# A minibinder for a TetR-family regulator, one mutation at a time

How can a small helical protein grip a surface that mixes greasy side chains, exposed backbone and charges of both signs? The target is a TetR-family transcriptional regulator from Geomicrobium, possibly just one domain of it. Its site calls for burying nonpolar surface while finding partners for polar groups that lose their water.

Target sequence: MSTKERIVYEAMRAFASKGYEGTTLAEIAANVGIKKPSLYNHFKNKDELYLVVAEKVMNELIEELRKSIETYTHQDLEQHIRQSLEQSCEFIIKKHEGMMYKRFMIFPPVAIHKEVKAIVRDGDERMNAQLVTLYNRGIEENQFHHLSKEQFIASYFCLLDGLFTESFIYEERDFKQRFNHAWDVFWRGVCY

Starting binder, 64 residues: SLPRRALAAFLFFAYLYNNGASVEEIEDAFDYFKDRFGSVPRYDEIVRLLRDVLNDYEAYFARQ

Computed backbone of the complex, before any changes:
Amino acid sequence: MSTKERIVYEAMRAFASKGYEGTTLAEIAANVGIKKPSLYNHFKNKDELYLVVAEKVMNELIEELRKSIETYTHQDLEQHIRQSLEQSCEFIIKKHEGMMYKRFMIFPPVAIHKEVKAIVRDGDERMNAQLVTLYNRGIEENQFHHLSKEQFIASYFCLLDGLFTESFIYEERDFKQRFNHAWDVFWRGVCY
Amino acid sequence: SLPRRALAAFLFFAYLYNNGASVEEIEDAFDYFKDRFGSVPRYDEIVRLLRDVLNDYEAYFARQ
């Protein structure tokens, strides 16, 4: 990893665990093993670094979705869509990047609130574009009979967002059981 | 159920945070969660997150 990449990685971990105000550039530089002036060669301030981290995390989430869609393309449609959704959930719940995503998705720093929300909005649009591939397969294989593209994307995200928010309150085993029940209803709905 | 009410309280805090509530309103929402939901799963993790977020909010508006 380059020095710039190491700075972004250490910043991501610090922001995820301590938040925007709880993280200092001096601390990040120390964790990388560089002097604070060397960090300023790469980033102008904490705001710029936070936005770079947020964009990197969003890009990784979108890339994980893209990879999942490609990996499971040979499974039947139900499993293709289910595995793609489960992999996105697993990224969000289990990875350090997912911890960072949860924090900036719900609690963007006040000082850069608008900029972070723009990153999320752009990321959501890019995720929608990935889901069109799954929708088109459902149409091509004659499994979606009364479902619009907009209905598929909205119901997919409602299910994903429901699991995302439940992960704050419920233990993993409990929300996975709830996911199994929600999936059965969802799948019957999209195939109607 | 208590977990569903805890989720609602968490989301209300997030709503206030994202919609320009006063520091006092955010503090009240934090206290509401902290004081009522001590038995939900993941309580300590949630309270730590909300406290960090509240501190960020207070610090920002103290500088204004």

The binder's first and third helices face the target's stretch from I106 to A111 and a neighboring patch around F168 and I169, with the target's E21 and R103 nearby. Every structure and every change in binding here is computed, not measured. Each trial mutates the incumbent, the best design so far, and is compared with it.

## Helix 1 and the target's proline loop

Problem: What does R4L+Y17L, in the binder's first helix, do to the starting design?

Solution: With R4L+Y17L, computed binding goes down steeply, and the binder cannot be placed reliably. Its R4 only grazes the target's Y170, but its Y17 rests on the target's F107, P108 and V110 and hydrogen-bonds to the P108 backbone. Leucine has neither ring nor hydroxyl, making Y17L the likelier cause, though the pair cannot prove it.

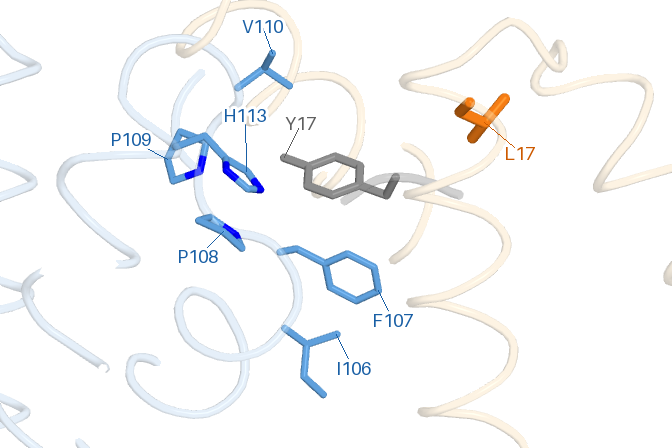
Y17L laid onto the incumbent's pose near the target's F107, P108 and V110, with the old side chain gray, the new one orange and target residues blue. In every panel, a dashed line is a polar contact in that particular model; the description keeps to bonds found in a majority of the models.

Problem: How does Y17F fare by itself?

Solution: Y17F also sends computed binding far down, again with no dependable pose. Phenylalanine keeps the ring and removes only the hydroxyl. This suggests that the hydrogen bond to the target's P108 backbone helps fix the binder in place. The starting design remains the incumbent.

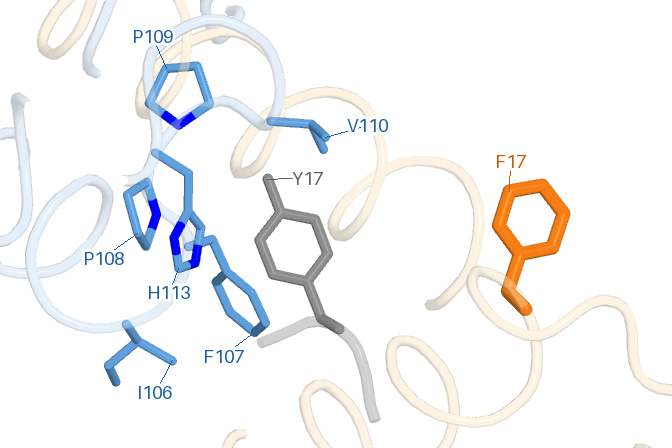
Y17F laid onto the incumbent's pose beside the target's F107, P108 and V110.

## Helix 3 and its neighbors

Problem: What comes of exchanging one positive side chain for another with R48K?

Solution: R48K makes computed binding go up, and it is carried forward. The binder's R48 has no lasting contact, whereas K48 hydrogen-bonds to the backbone of the target's S17, despite lying near the positive R103. The binder's L49 and D52 also settle against R103. Lysine's smaller tip may suit this corner better.

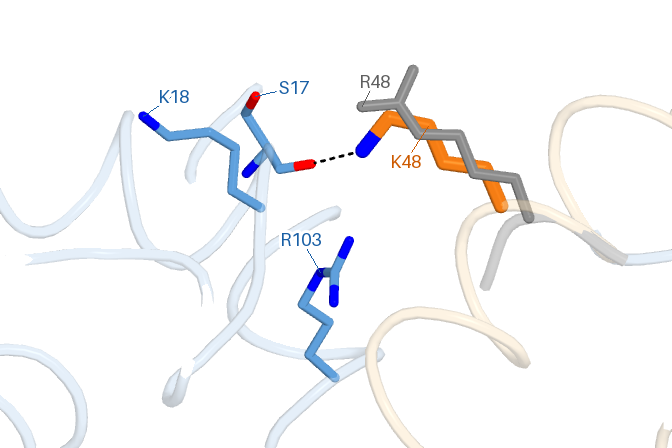
R48K with the target's S17, K18 and R103.

Problem: On this incumbent, what is the effect of Y17F+R42V?

Solution: Under Y17F+R42V, computed binding goes down heavily, and no trustworthy pose emerges. The binder's R42 hydrogen-bonds to the target's S167 backbone and lies against F168, and valine's side chain cannot make such a bond. Y17F alone has already caused a similar fall, however, so little is learned about valine.

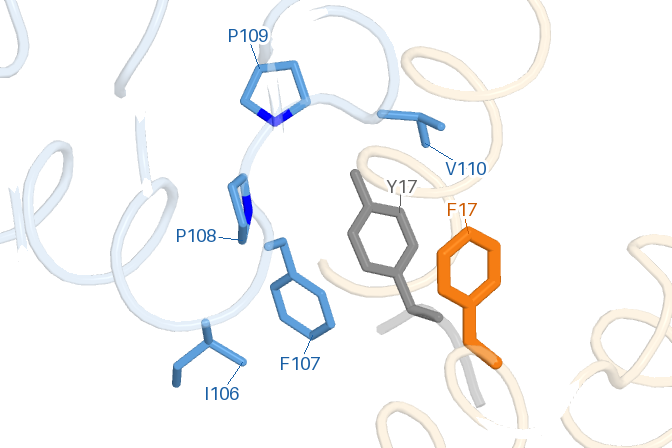
Y17F laid onto the incumbent's pose near the target's I106 through V110.

## The two ends of the interface

Problem: How does the binder respond to L7H in helix 1?

Solution: L7H takes computed binding a long way down and is discarded. Like leucine, histidine sits against the target's T165 and I169, and it even adds a hydrogen bond to T165. The contacts do not explain the loss. Perhaps a rigid polar ring fits here less comfortably than an aliphatic chain.

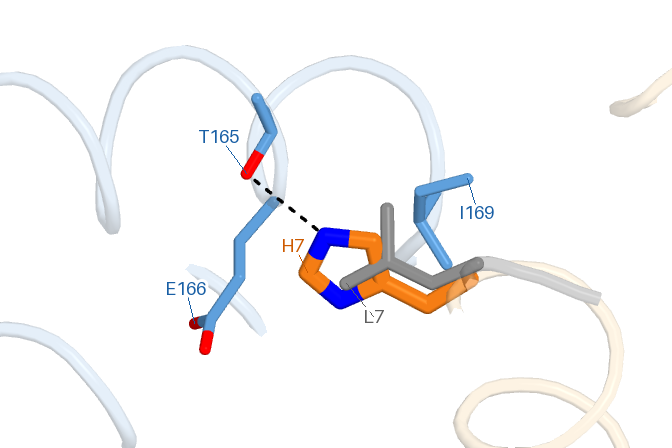
L7H with the target's T165, E166 and I169.

Problem: What follows from F12R+D56Q, in helices 1 and 3?

Solution: Computed binding goes up with F12R+D56Q, and both mutations join the incumbent. Binder position 12 stays clear of the target. D56 touches the target's E21 and hydrogen-bonds to its backbone, while Q56 still touches E21, extends to P109 and V110, and bonds to the V110 backbone instead.

A longer, neutral side chain plausibly suits a spot beside an acid, though neither mutation is tested alone. Elsewhere, the binder's D52 loses its packing on the target's R103, and its R4 approaches the like-charged R178.

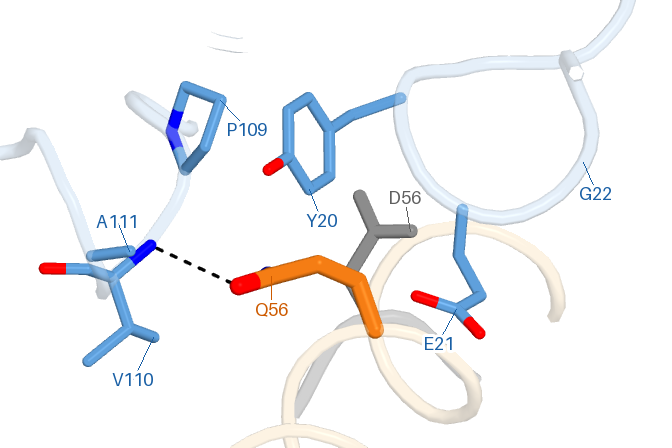
D56Q with the target's E21, P109 and V110.

Problem: Where does L7Q+A14R leave helix 1?

Solution: L7Q+A14R drives computed binding sharply down, so the incumbent stays. The binder's Q7 keeps contact with the target's I169 but loses T165. R14 touches the target's I106 as well as F107, which alanine already covers. A bulky charged group may be costly on that greasy surface, but either mutation could be responsible.

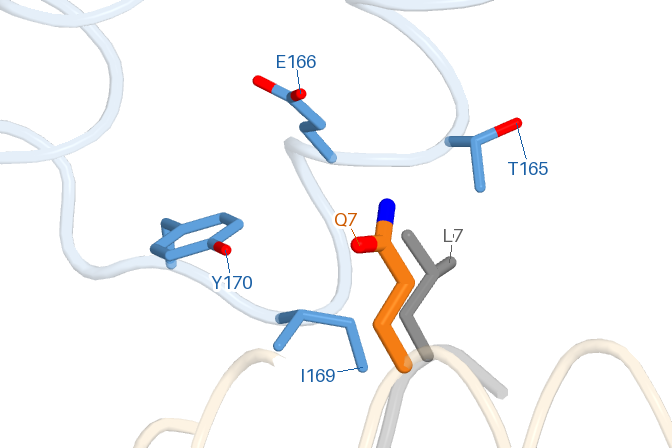
L7Q with the target's T165, E166, I169 and Y170.

## Around the target's I169

Problem: What happens with E24P+R42K, in helices 2 and 3?

Solution: For E24P+R42K, computed binding goes up, and the pair is kept. By now the binder's R42 merely rests on the target's I169. K42 does so too, while hydrogen-bonding to the backbone of S167 and Y170, where carbonyls are natural partners for an ammonium group. The binder's N18 loses its bond to the target's H113.

Binder position 24 makes no steady contact, but proline could stabilize the start of helix 2, so the credit cannot be divided.

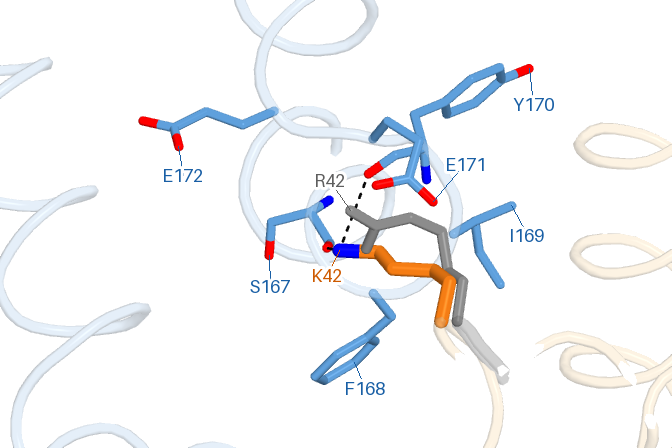
R42K with the target's S167, I169 and Y170.

Problem: How does F13V+Y43L, which shrinks aromatic residues in helices 1 and 3, turn out?

Solution: F13V+Y43L brings computed binding down and is set aside. The binder's V13 hardly reaches the target's F107, and L43 still touches I169 but lacks tyrosine's bond to its backbone. The binder's L49 also leaves F107, and its Q56 loses the bond to V110. Small gains elsewhere, such as L7 touching the target's T165, apparently fail to compensate.

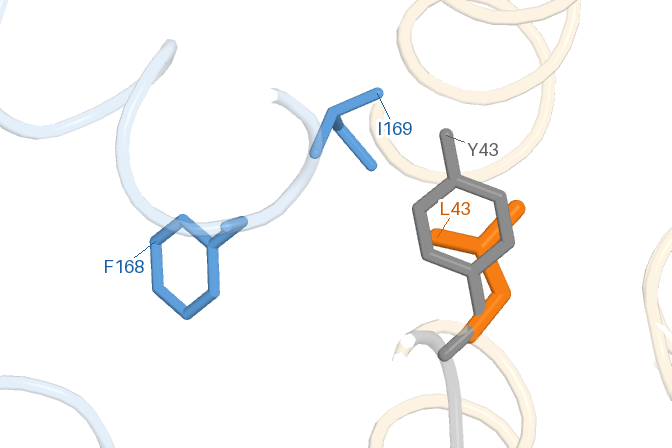
Y43L with the target's F168 and I169.

Problem: What does L7K+D28A do?

Solution: L7K+D28A leaves computed binding about level, and the incumbent stands. The binder's K7 preserves packing on the target's I169 and adds a salt bridge to E166, while the binder's R4 moves away from the target's R178. Position 28 in helix 2 has no steady contact either way. An exposed salt bridge may gain little because water competes for both charges.

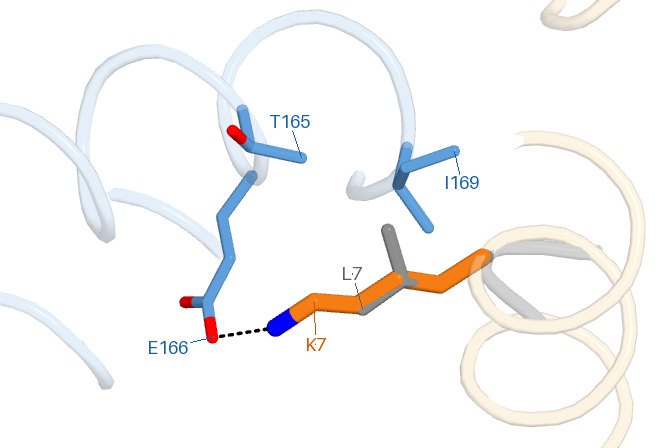
L7K with the target's T165, E166 and I169.

Problem: And what of the combination L7K+Y15D?

Solution: With L7K+Y15D, computed binding goes far down and the pose becomes uncertain. Lysine is tolerated in the previous trial, which points toward Y15D. The binder's Y15 has no steady target contact, so the explanation may be internal: aspartate favors helices poorly and cannot replace a ring's packing.

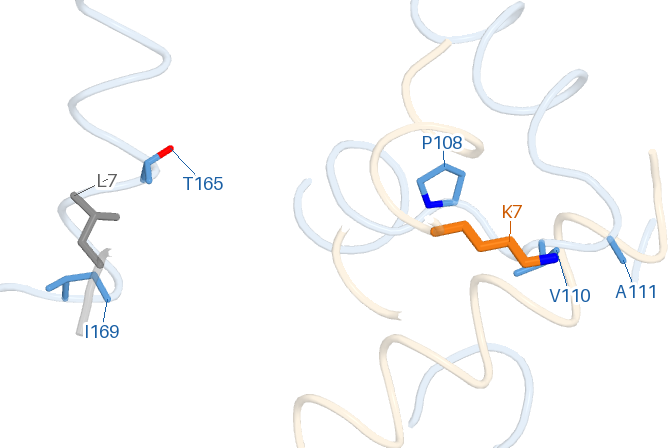
L7K laid onto the incumbent's pose, with target residues including T165 and I169.

## The charged rim and a binder loop

Problem: What is the result of D52G+A59F in helix 3?

Solution: D52G+A59F moves computed binding down and is not kept. Glycine gives up the binder's salt bridge and packing with the target's R103, only brushes E21, and may loosen the helix. F59 loses alanine's contact with the target's E21, and the binder's R63 loses its salt bridge there. The binder's N18 regains its bond to the target's H113, but the losses along the rim probably outweigh it.

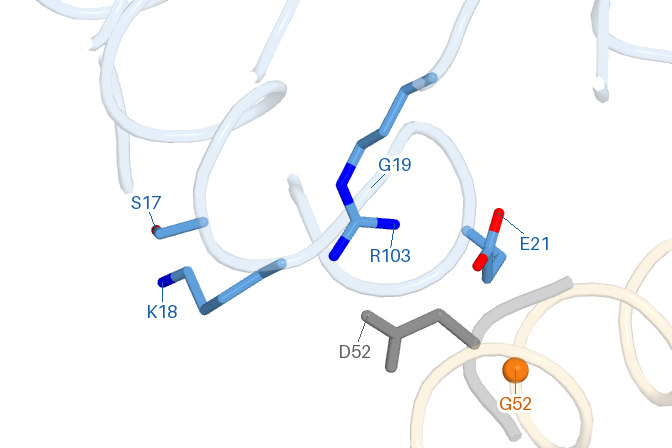
D52G with the target's S17, E21 and R103.

Problem: How does S39E, in a binder loop, affect the design?

Solution: S39E pushes computed binding down by a large margin. Neither serine nor glutamate holds a target contact, and the only change is the returning bond from the binder's N18 to the target's H113. The contacts offer no explanation, although an altered loop shape is possible. Serine stays.

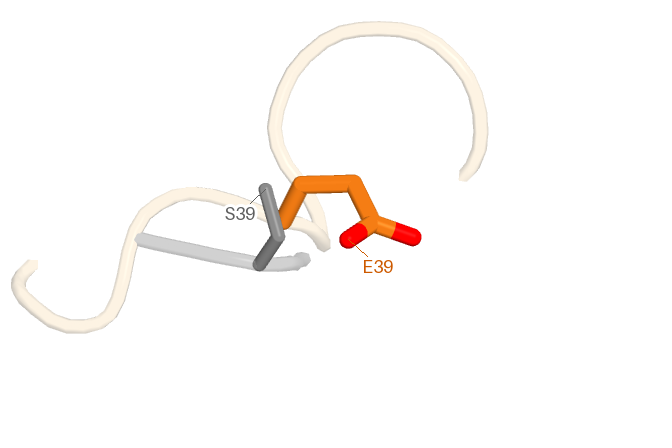
S39E, with no target residue close enough to be drawn.

## Nonpolar contacts along the binder's face

Problem: What difference does I46V+F61Y make in helix 3?

Solution: Computed binding holds roughly steady with I46V+F61Y, and neither mutation is adopted. The binder's I46 only skims the target's F168 and I169, whereas V46 rests on I169. Y61 covers the target's V110 as phenylalanine does. The binder's L49 shifts from the target's F107 to F168, while its K42 and Y43 lose bonds to the target's S167 and I169 backbone. These changes may cancel out.

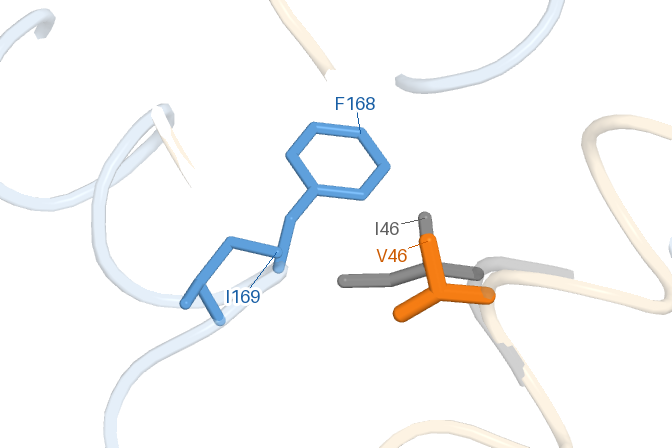
I46V with the target's F168 and I169.

Problem: What does L7K do alone?

Solution: L7K leaves computed binding essentially unchanged, so leucine stays. The binder's K7 again touches the target's I169 and pairs with E166, but it also lies near the positive R178, from which the binder's R4 withdraws. Attraction and repulsion may balance. The result strengthens the case against Y15D in the earlier pair.

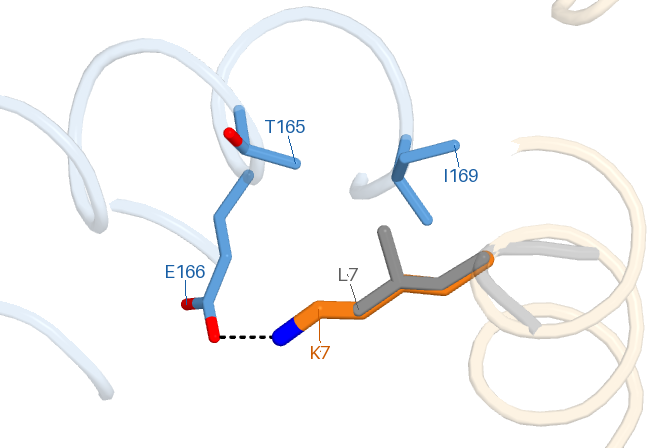
L7K alone, beside the target's T165, E166 and I169.

## The resulting design and the target's preferences

The best design carries F12R+E24P+R42K+R48K+D56Q. Its computed binding is far above that of the start, and its interface is predicted with confidence.

Final binder: SLPRRALAAFLRFAYLYNNGASVPEIEDAFDYFKDRFGSVPKYDEIVKLLRDVLNQYEAYFARQ

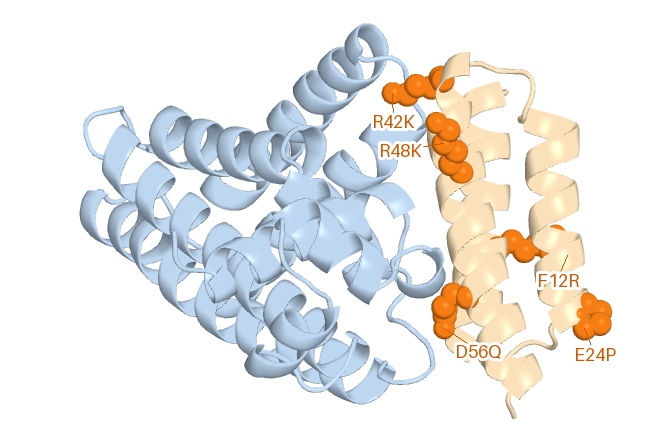
The whole final complex, with the target pale blue, the binder pale orange and side chains that differ from the start as orange spheres.

The predictions favor nonpolar cover for the target's F107, supplied by the binder's F10, F13, A14, L49, L50 and V53, and aromatic cover for its V110, supplied by Y57, Y60 and F61. The clearest requirement is tyrosine at binder position 17, with a hydroxyl for the target's P108 backbone.

Around that core, the favored design reaches the target's backbone through N18, K42, Y43 and Q56, although none is tested alone. The binder's D52 and R63 complement the target's R103 and E21. Lysine is preferred to arginine at binder position 48, even though its bond to the target's S17 does not persist in the final model. Binder position 7 accepts leucine or lysine, both able to lay an aliphatic chain on the target's I169.

The predictions argue against losing the binder's Y17 hydroxyl and against L7H or S39E. Less certainly, they disfavor Y15D, a large charged residue at position 14, shrinking F13 or Y43, and disrupting the rim's salt bridges. An added contact need not raise computed binding, and a residue that never touches the target can still lower it.